# Side-chain swaps in a minibinder against a Shewanella DUF1904 protein

The target was a DUF1904 domain-containing protein from Shewanella, possibly a single domain of it. Its site comprised an exposed β-strand, the adjoining sheet and loops, and a flanking helix.

Target sequence: MPHISMRGLPQAVVAELSQTLLQSLAAICKGKAESFTLDWIPSISYRNGRIDQRFVQIELLWFPVDPDIHLKVEQTIRLAVTEAYPELTQIAVMFLSLTPSASYRGGQHV

The 85-residue binder paired its fourth strand with that exposed strand and laid its first helix against the sheet.

Starting binder: MAERKIEVAEGLTLYVDPDGRIAVEYRPGLEVIFEGDDPLFTVDFVLAFLDGRYAPPRVKELMDEARRRALRRVLRELREELRRR

Computed backbone of the complex, before any changes:
Amino acid sequence: MPHISMRGLPQAVVAELSQTLLQSLAAICKGKAESFTLDWIPSISYRNGRIDQRFVQIELLWFPVDPDIHLKVEQTIRLAVTEAYPELTQIAVMFLSLTPSASYRGGQHV
Amino acid sequence: MAERKIEVAEGLTLYVDPDGRIAVEYRPGLEVIFEGDDPLFTVDFVLAFLDGRYAPPRVKELMDEARRRALRRVLRELREELRRR
Repeated sequence: MPHISMRGLPQAVVAELSQTLLQSLAAICKGKAESFTLDWIPSISYRNGRIDQRFVQIELLWFPVDPDIHLKVEQTIRLAVTEAYPELTQIAVMFLSLTPSASYRGGQHV
Repeated sequence: MAERKIEVAEGLTLYVDPDGRIAVEYRPGLEVIFEGDDPLFTVDFVLAFLDGRYAPPRVKELMDEARRRALRRVLRELREELRRR
């Protein structure tokens, strides 16, 4: 069961993302949108002593999939967040899996 | 996309592309992809992430200190290359 958490986004943006993003991800993974969970994690981020709300941190805890599906999932999340939150200057997408992914980040796969 | 591939340590690989994407892959099952419109800021953020300022404590628990230290050294070298411009 894939679990997604998002920090650094306004709550309304995460609610907006939840309308279509989980369906898109389920389609890529050939699964059901209801199998995904999406949490908004309230946080206040600081940089150099000042609040900096332009940073977005996304964490996925899931089972490994084929490398091409993994790439499509990352791209889909990144593009959806970037479009819904145009003030974004930095995004980090973290994949935590129960089984290490084989070579999907090799240069030959892109 | 993957313009540079740097094997920082056993099981720890850094990927850097010219568009400013940075990926850190560590085997046992951690991959973090950083992206922004400013490569220098992105490197600074990855360094801060490794220090645990922005990352969940789980990242620090998954990657041992020797590997984190090696990655910091490589990232600092990359930062100096970027600052030259």

Nothing was measured at the bench; all structures and effects on binding were computed. Each trial made one or two swaps in the baseline, the best binder up to that point.

## Trial 1: Glu31Arg

Binder Glu31, on the pairing strand, made a backbone hydrogen bond with target Phe95. Incorporating Glu31Arg was predicted to reduce affinity. The binder could no longer be placed reliably, leaving no contacts to explain the loss.

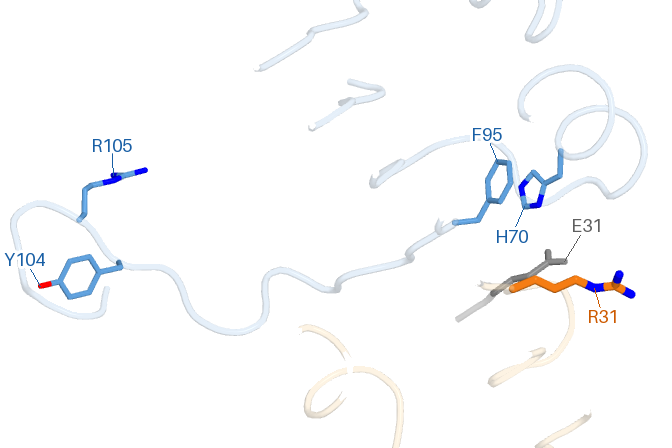
Glu31Arg near target His70, Phe95, Tyr104 and Arg105, with the old side chain gray, the new one orange and target residues blue. Here and below, any dashes link polar atoms that lie close in one sampled model; the text goes by what most predictions agree on, which may be fewer bonds.

## Trial 2: Glu31Ile/Glu35Ser

Binder Glu31 and Glu35 paired with the backbones of target Phe95 and Ile91; Glu35 also formed a salt bridge with target Arg78 but lay near Glu74. The computed verdict on Glu31Ile/Glu35Ser was greatly improved binding, and this became the baseline.

Both backbone bonds survived, Ile31 packed against target His70 and Phe95, and binder Asp37 settled against target Thr89. Added hydrophobic contact and relief of acid-acid repulsion were both plausible causes, but could not be separated.

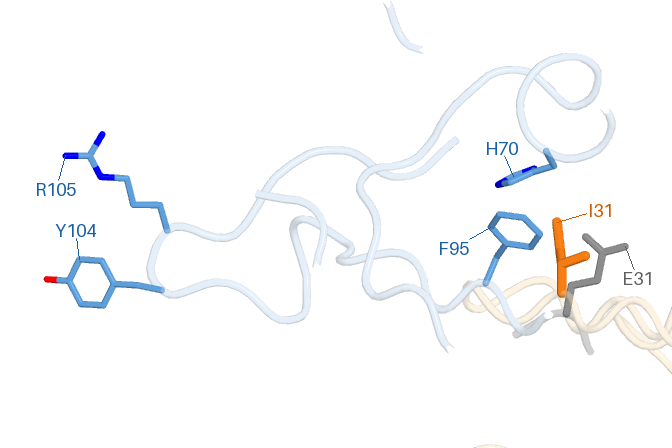
Glu31Ile beside target His70, Phe95, Tyr104 and Arg105.

## Trial 3: Ile33Glu

Midway along the strand, binder Ile33 rested against target Glu74 and paired with Val93. With Ile33Glu, predicted binding weakened sharply. The binder shifted, and Glu33 paired with target Phe95 instead, hydrogen-bonding to His70 and Tyr104. Repulsion from target Glu74 probably pushed the strand out of register.

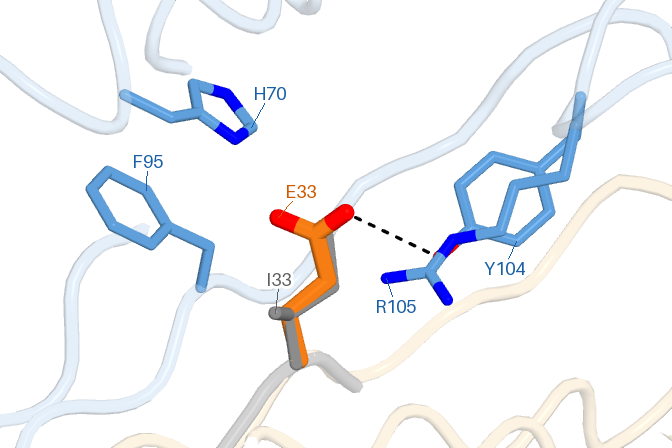
Ile33Glu near target His70, Phe95 and Tyr104, with the old binder superposed on the new pose.

## Trial 4: Leu30Phe/Val32Leu

Binder strand residues Leu30 and Val32 both touched target Met94, and Leu30 also reached target Leu96. Binding-wise, the Leu30Phe/Val32Leu variant was modelled as severely impaired. In a shifted pose, Phe30 only grazed target Ser97 and Leu98, Leu32 moved onto target Leu96, and backbone bonds to target Phe95 and Ser97 were lost. The pair was probably too bulky.

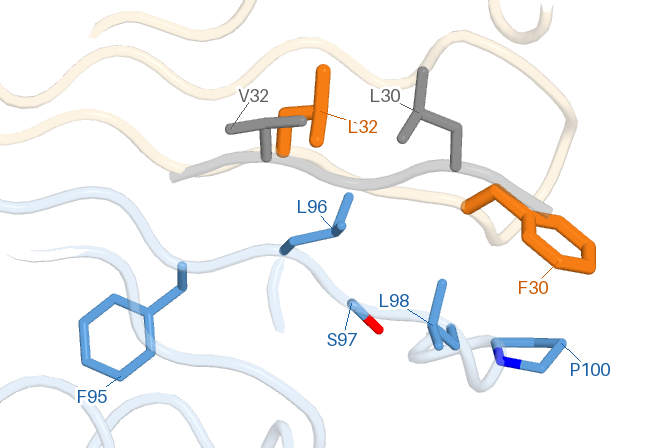
Leu30Phe/Val32Leu near target Leu96, Ser97 and Leu98, with the old binder superposed on the new pose.

## Trial 5: Phe49Tyr/Pro56Asn

Binder Phe49, in the first helix, and Pro56, in the following loop, both leaned on target Met94. The Phe49Tyr/Pro56Asn change hurt predicted binding. Tyr49 kept that contact and Asn56 met target Leu96, but the binder moved and lost its hold on target Thr89. Extra polarity or a looser loop may have been responsible.

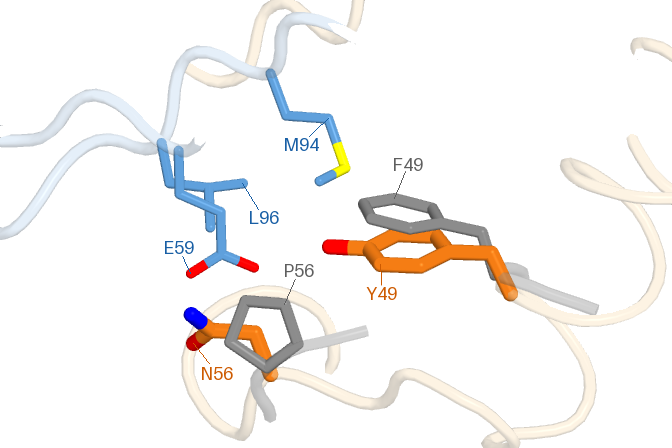
Phe49Tyr/Pro56Asn near target Glu59, Met94 and Leu96, with the old binder superposed on the new pose.

## Trial 6: Leu30Gly/Arg53Asp

Binder Leu30 covered target Met94 and Leu96, while binder Arg53, in a loop, sat near the like-charged target Arg47. Should Leu30Gly/Arg53Asp be made, recognition was expected to deteriorate badly. Gly30 merely brushed target Phe95 and Ser97, and Asp53 found no lasting partner. Losing the leucine's packing likely outweighed any relief of repulsion, though neither swap was tested alone.

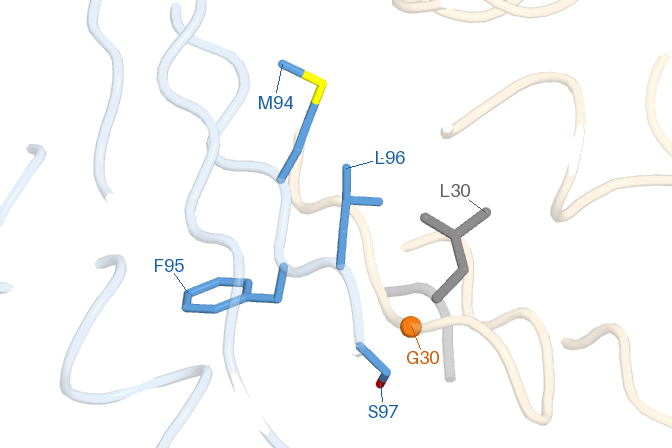
Leu30Gly beside target Met94, Phe95, Leu96 and Ser97.

## Trial 7: Tyr54Leu

Binder loop residue Tyr54 hydrogen-bonded to target Asp52, lay against Phe55 and Gln57, and bonded to the latter through its backbone. Incorporating Tyr54Leu left predicted affinity about the same, and the tyrosine stayed. Leu54 only skimmed target Gln57, suggesting that the tyrosine's contacts contributed little net benefit.

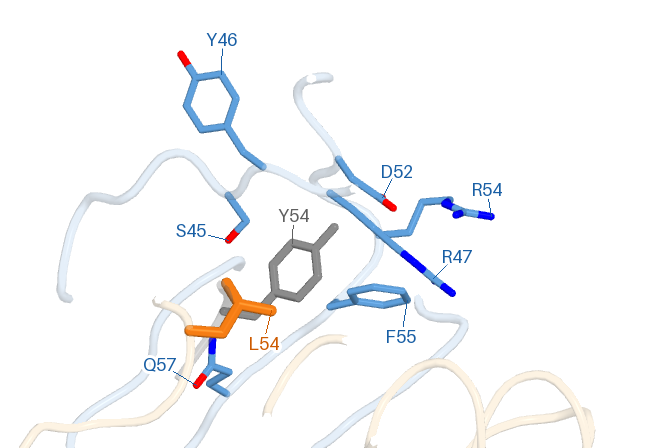
Tyr54Leu among target Asp52, Arg54, Phe55 and Gln57.

## Trial 8: Arg21Glu/Asp37Leu

Binder Arg21, on the third strand, formed a salt bridge with target Glu74 near Arg78. Binder Asp37, in a loop, held target Thr89 by packing and a backbone bond. The computed verdict on Arg21Glu/Asp37Leu was greatly reduced binding. No dependable pose emerged, so repulsion between Glu21 and target Glu74 remained only a guess.

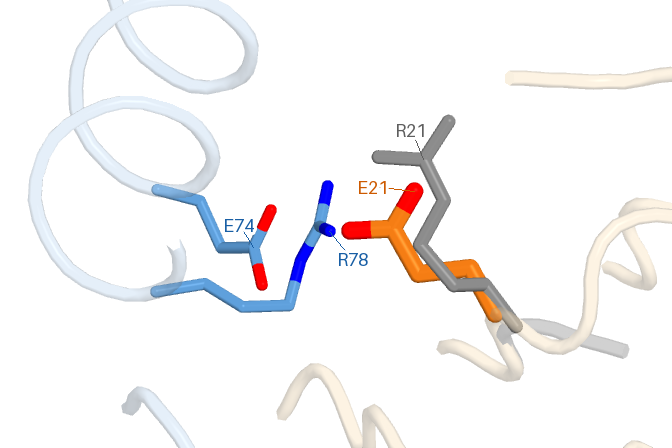
Arg21Glu near target Glu74 and Arg78.

## Trial 9: Phe49Ile

Binder Phe49 reached from its helix to target Met94. With Phe49Ile, modelled binding weakened greatly. Ile49 made no persistent contact, and binder Phe45 came away from target Ile91 and Ala92. The shorter, β-branched side chain probably underfilled the space and unsettled the helix's packing.

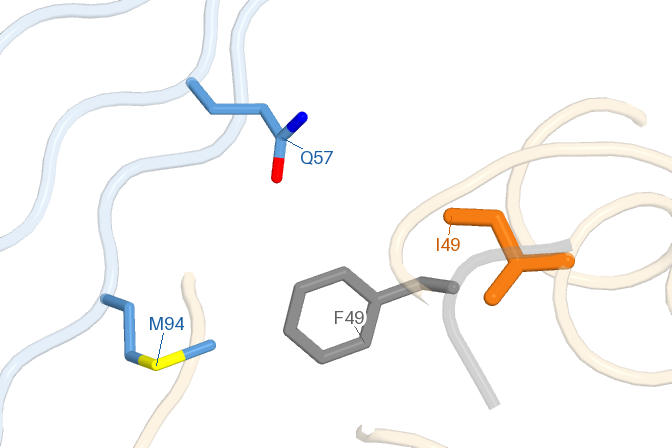
Phe49Ile near target Gln57 and Met94.

## Trial 10: Asp37Gln

Just past the pairing strand, binder Asp37 lay against target Thr89 and bonded to its backbone. Binding-wise, the Asp37Gln variant was predicted to be impaired. Gln37 had no stable contact with the target, perhaps because the loop rearranged; the contacts gave no firmer reason.

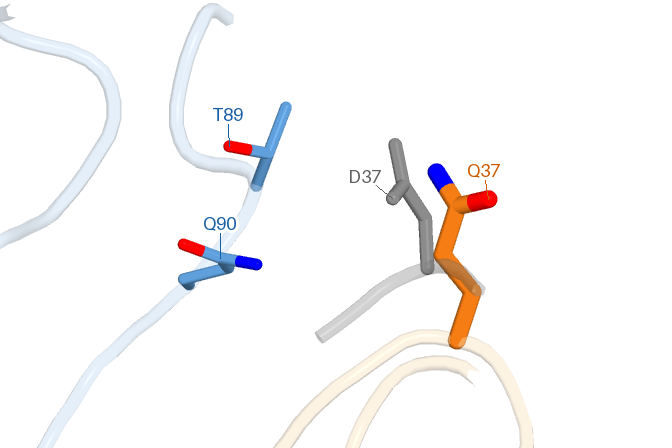
Asp37Gln beside target Thr89 and Gln90.

## Trial 11: Ser35Gly/Tyr54Ile

Binder Ser35 paired with target Ile91, and binder Tyr54 touched target Asp52, Phe55 and Gln57. The Ser35Gly/Tyr54Ile change hurt computed binding. Gly35 kept its pairing and Ile54 still met target Phe55 and Gln57, but binder Asp37 left target Thr89. Since leucine had been tolerated at position 54, glycine loosening the strand's end was a reasonable, unproven suspect.

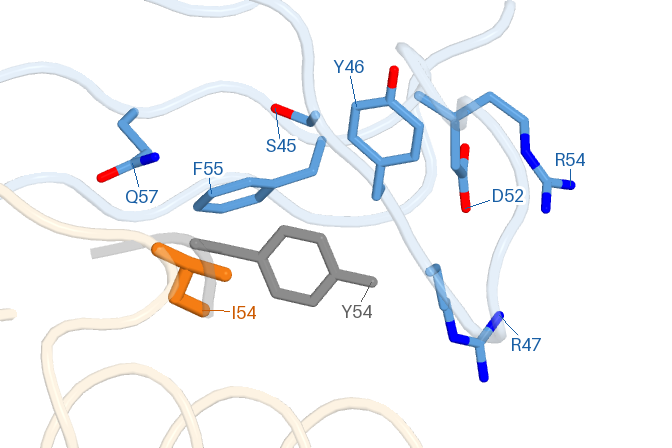
Tyr54Ile among target Asp52, Phe55 and Gln57.

## Trial 12: Phe45Ala

Binder Phe45, on the first helix, nestled among target Phe55, Gln90, Ile91 and Ala92. Should Phe45Ala be made, recognition was predicted to deteriorate severely. Ala45 retained only target Phe55, and binder Leu30 and Pro56 both lost target Met94. The ring appeared to be an anchor that also positioned distant parts of the interface.

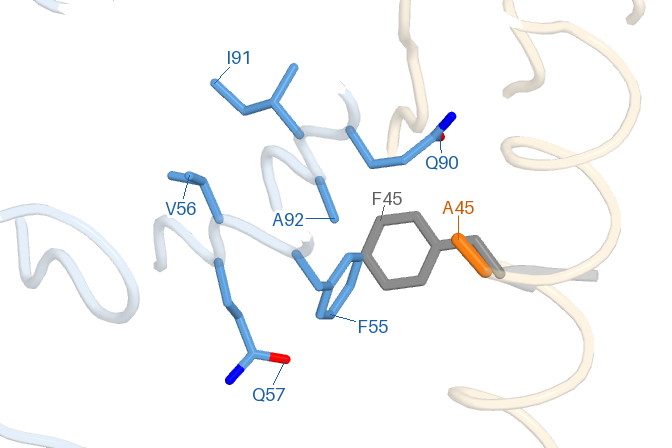
Phe45Ala among target Phe55, Gln90, Ile91 and Ala92.

## Trial 13: Phe41Asp

One helical turn earlier, binder Phe41 lay against target Arg54, Phe55 and Gln90. Incorporating Phe41Asp boosted predicted affinity, and the swap joined the baseline. Asp41 made only glancing contact with target Gln90, so direct contacts did not explain the gain. An acid may have suited the surroundings of target Arg54, or removing the ring may have let the helix settle.

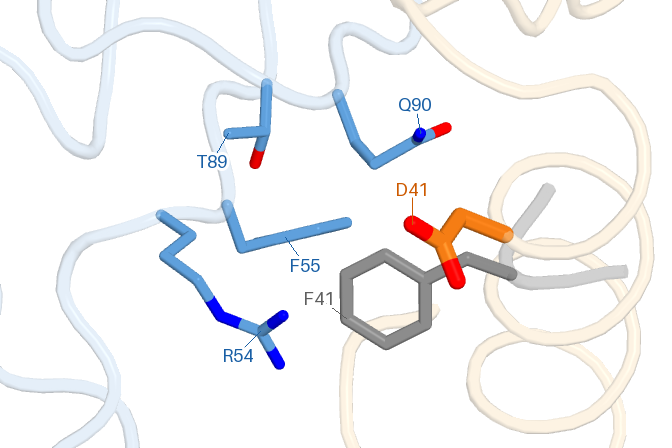
Phe41Asp near target Arg54, Phe55, Thr89 and Gln90.

## Trial 14: Phe49Trp

In this baseline, binder Phe49 only grazed target Gln57. The modelled verdict on Phe49Trp was reduced binding. Trp49 reached target Met94, but binder Arg21 and Ser35 lost hydrogen bonds to target Leu71 and Arg78, respectively. The larger ring may have levered the binder away from the target's helix.

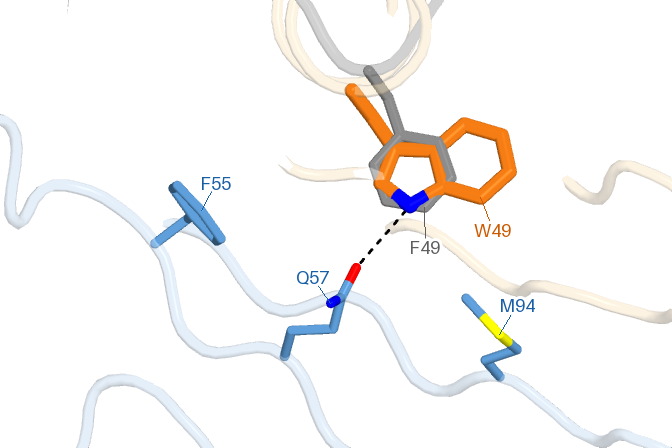
Phe49Trp near target Phe55, Gln57 and Met94.

## Trial 15: Leu30Arg/Phe34Ile

On the pairing strand, binder Leu30 covered target Met94 and Leu96, and binder Phe34 covered target Ala92. With Leu30Arg/Phe34Ile, predicted binding weakened drastically. Ile34 kept its partner, but Arg30 moved to target Ser97 as the pose shifted. A charge on the hydrophobic patch was the likelier problem, though it was not isolated.

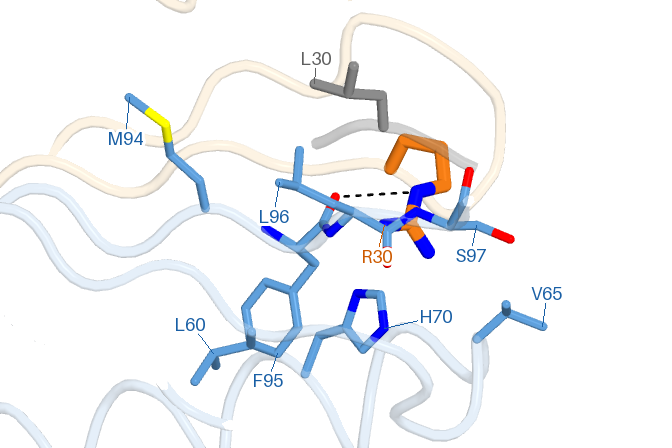
Leu30Arg near target Met94, Leu96 and Ser97, with the old binder superposed on the new pose.

## Trial 16: Leu30Lys/Ser35Asn

Binder Leu30 occupied that same patch, while binder Ser35 now hydrogen-bonded to target Glu74 and Arg78 besides pairing with Ile91. Binding-wise, the Leu30Lys/Ser35Asn variant was computed to be heavily impaired. Asn35 still touched the serine's partners, but Lys30 left the patch, the binder moved, and its Gly29 came unpaired from target Ser97. This again suggested a need for leucine at position 30.

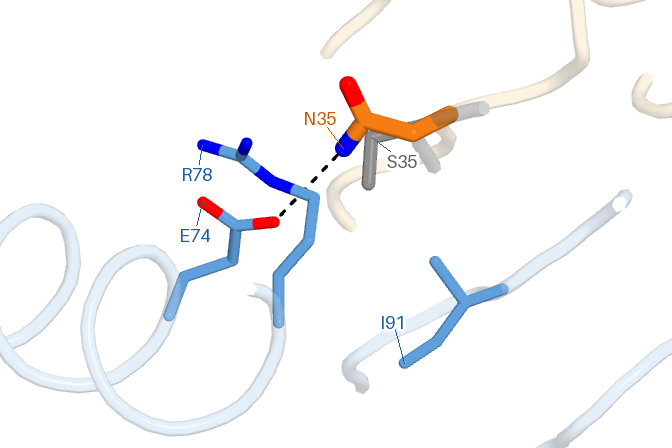
Ser35Asn beside target Glu74, Arg78 and Ile91.

## Trial 17: Pro28Asp

Binder Pro28, in the loop before the pairing strand, had no regular target partner. The Pro28Asp change was roughly neutral for predicted binding and was not kept. Asp28 just brushed target Ser97, and contacts elsewhere were both gained and lost, as might be expected of a peripheral position.

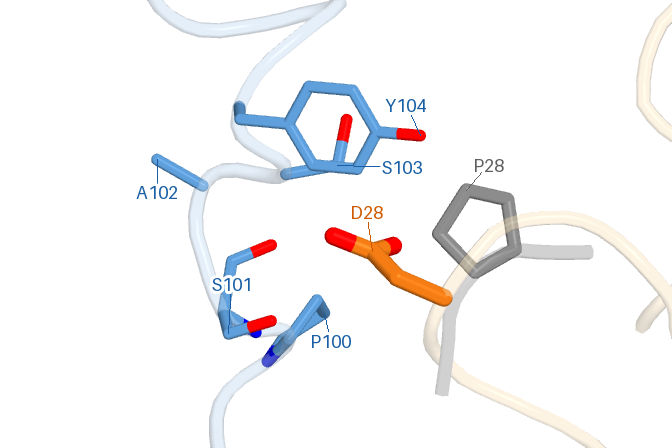
Pro28Asp near target Pro100 through Tyr104.

## Trial 18: Arg21Leu/Ser35Phe

Binder Arg21 touched target Leu71 and formed a salt bridge with Glu74, while binder Ser35 bonded to target Glu74, Arg78 and Ile91. Should Arg21Leu/Ser35Phe be made, recognition was expected to continue essentially unaltered, so the baseline stood. Leu21 scarcely met the target's helix, while Phe35 kept the backbone pairing and lay against target Arg78. New packing may have offset the lost polar bonds.

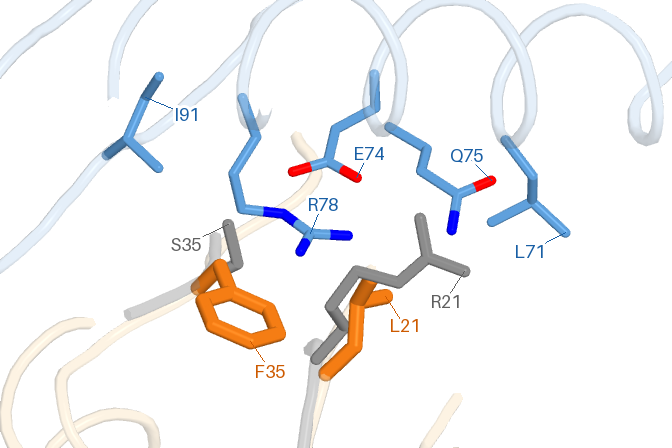
Arg21Leu/Ser35Phe near target Leu71, Glu74, Arg78 and Ile91.

## Trial 19: Asp37Lys

Binder Asp37 retained its backbone bond to target Thr89. Incorporating Asp37Lys was predicted to boost affinity, and the swap was kept. Lys37 hardly touched that threonine. Elsewhere, binder Asp41 bonded to target Gln90, and binder Arg21 and Arg53 packed against target Arg78 and Arg47, while the salt bridge to target Glu74 disappeared.

The gain may have been indirect. Local contacts did not explain why lysine fared better than glutamine, which had been tried on an earlier baseline.

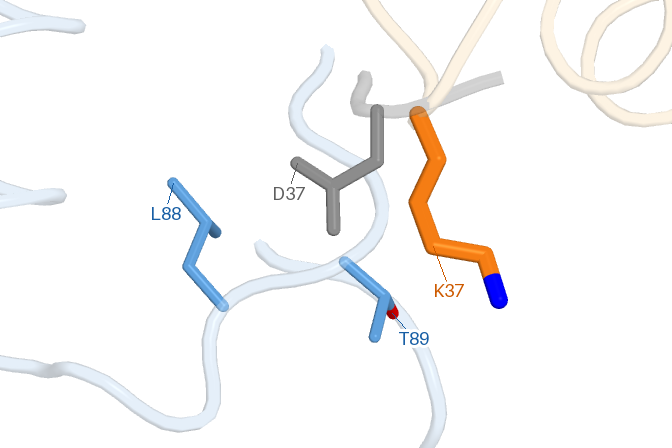
Asp37Lys beside target Leu88 and Thr89.

## Glu31Ile/Glu35Ser/Asp37Lys/Phe41Asp

The best design carried these four swaps. It was predicted to bind far better than the starting binder, with a confidently modelled interface.

Final binder: MAERKIEVAEGLTLYVDPDGRIAVEYRPGLIVIFSGKDPLDTVDFVLAFLDGRYAPPRVKELMDEARRRALRRVLRELREELRRR

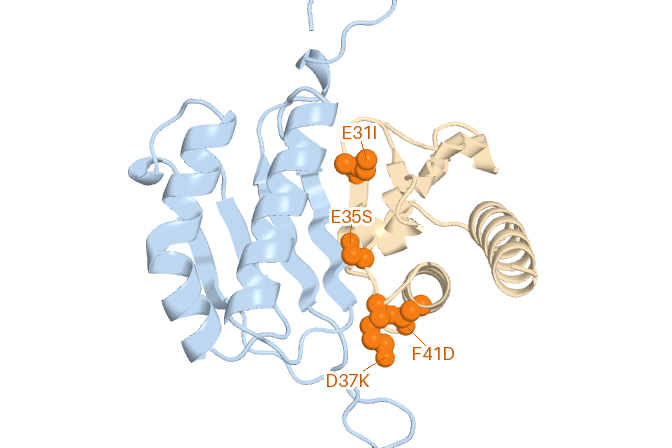
The final complex, with the target pale blue, the binder pale orange and side chains that differ from the start as orange spheres.

## What the target wanted from a binder

The predictions favored a binder strand held in register, with positions 29, 31, 33 and 35 paired to the backbones of target Ser97, Phe95, Val93 and Ile91. On one face, they favored binder Leu30 and Val32 over the hydrophobic patch of target Met94 and Leu96. Every variant replacing Leu30 fared far worse, although each carried a second swap. On the other face, they favored isoleucine at 33, and isoleucine at 31 together with serine at 35.

On the binder's first helix, the predictions favored phenylalanine at 45, against target Phe55 and Ala92, and at 49, where both isoleucine and tryptophan fell short. Aspartate at 41 and lysine at loop position 37 were preferred despite sparse contacts. Binder positions 28 and 54 tolerated a swap, as did 21 and 35 jointly, so a well-connected residue was not necessarily an important one.

The predictions argued against arginine at binder position 31, glutamate at 33 facing target Glu74, trimming the ring at 45, and adding bulk, charge or a cavity over target Met94 and Leu96.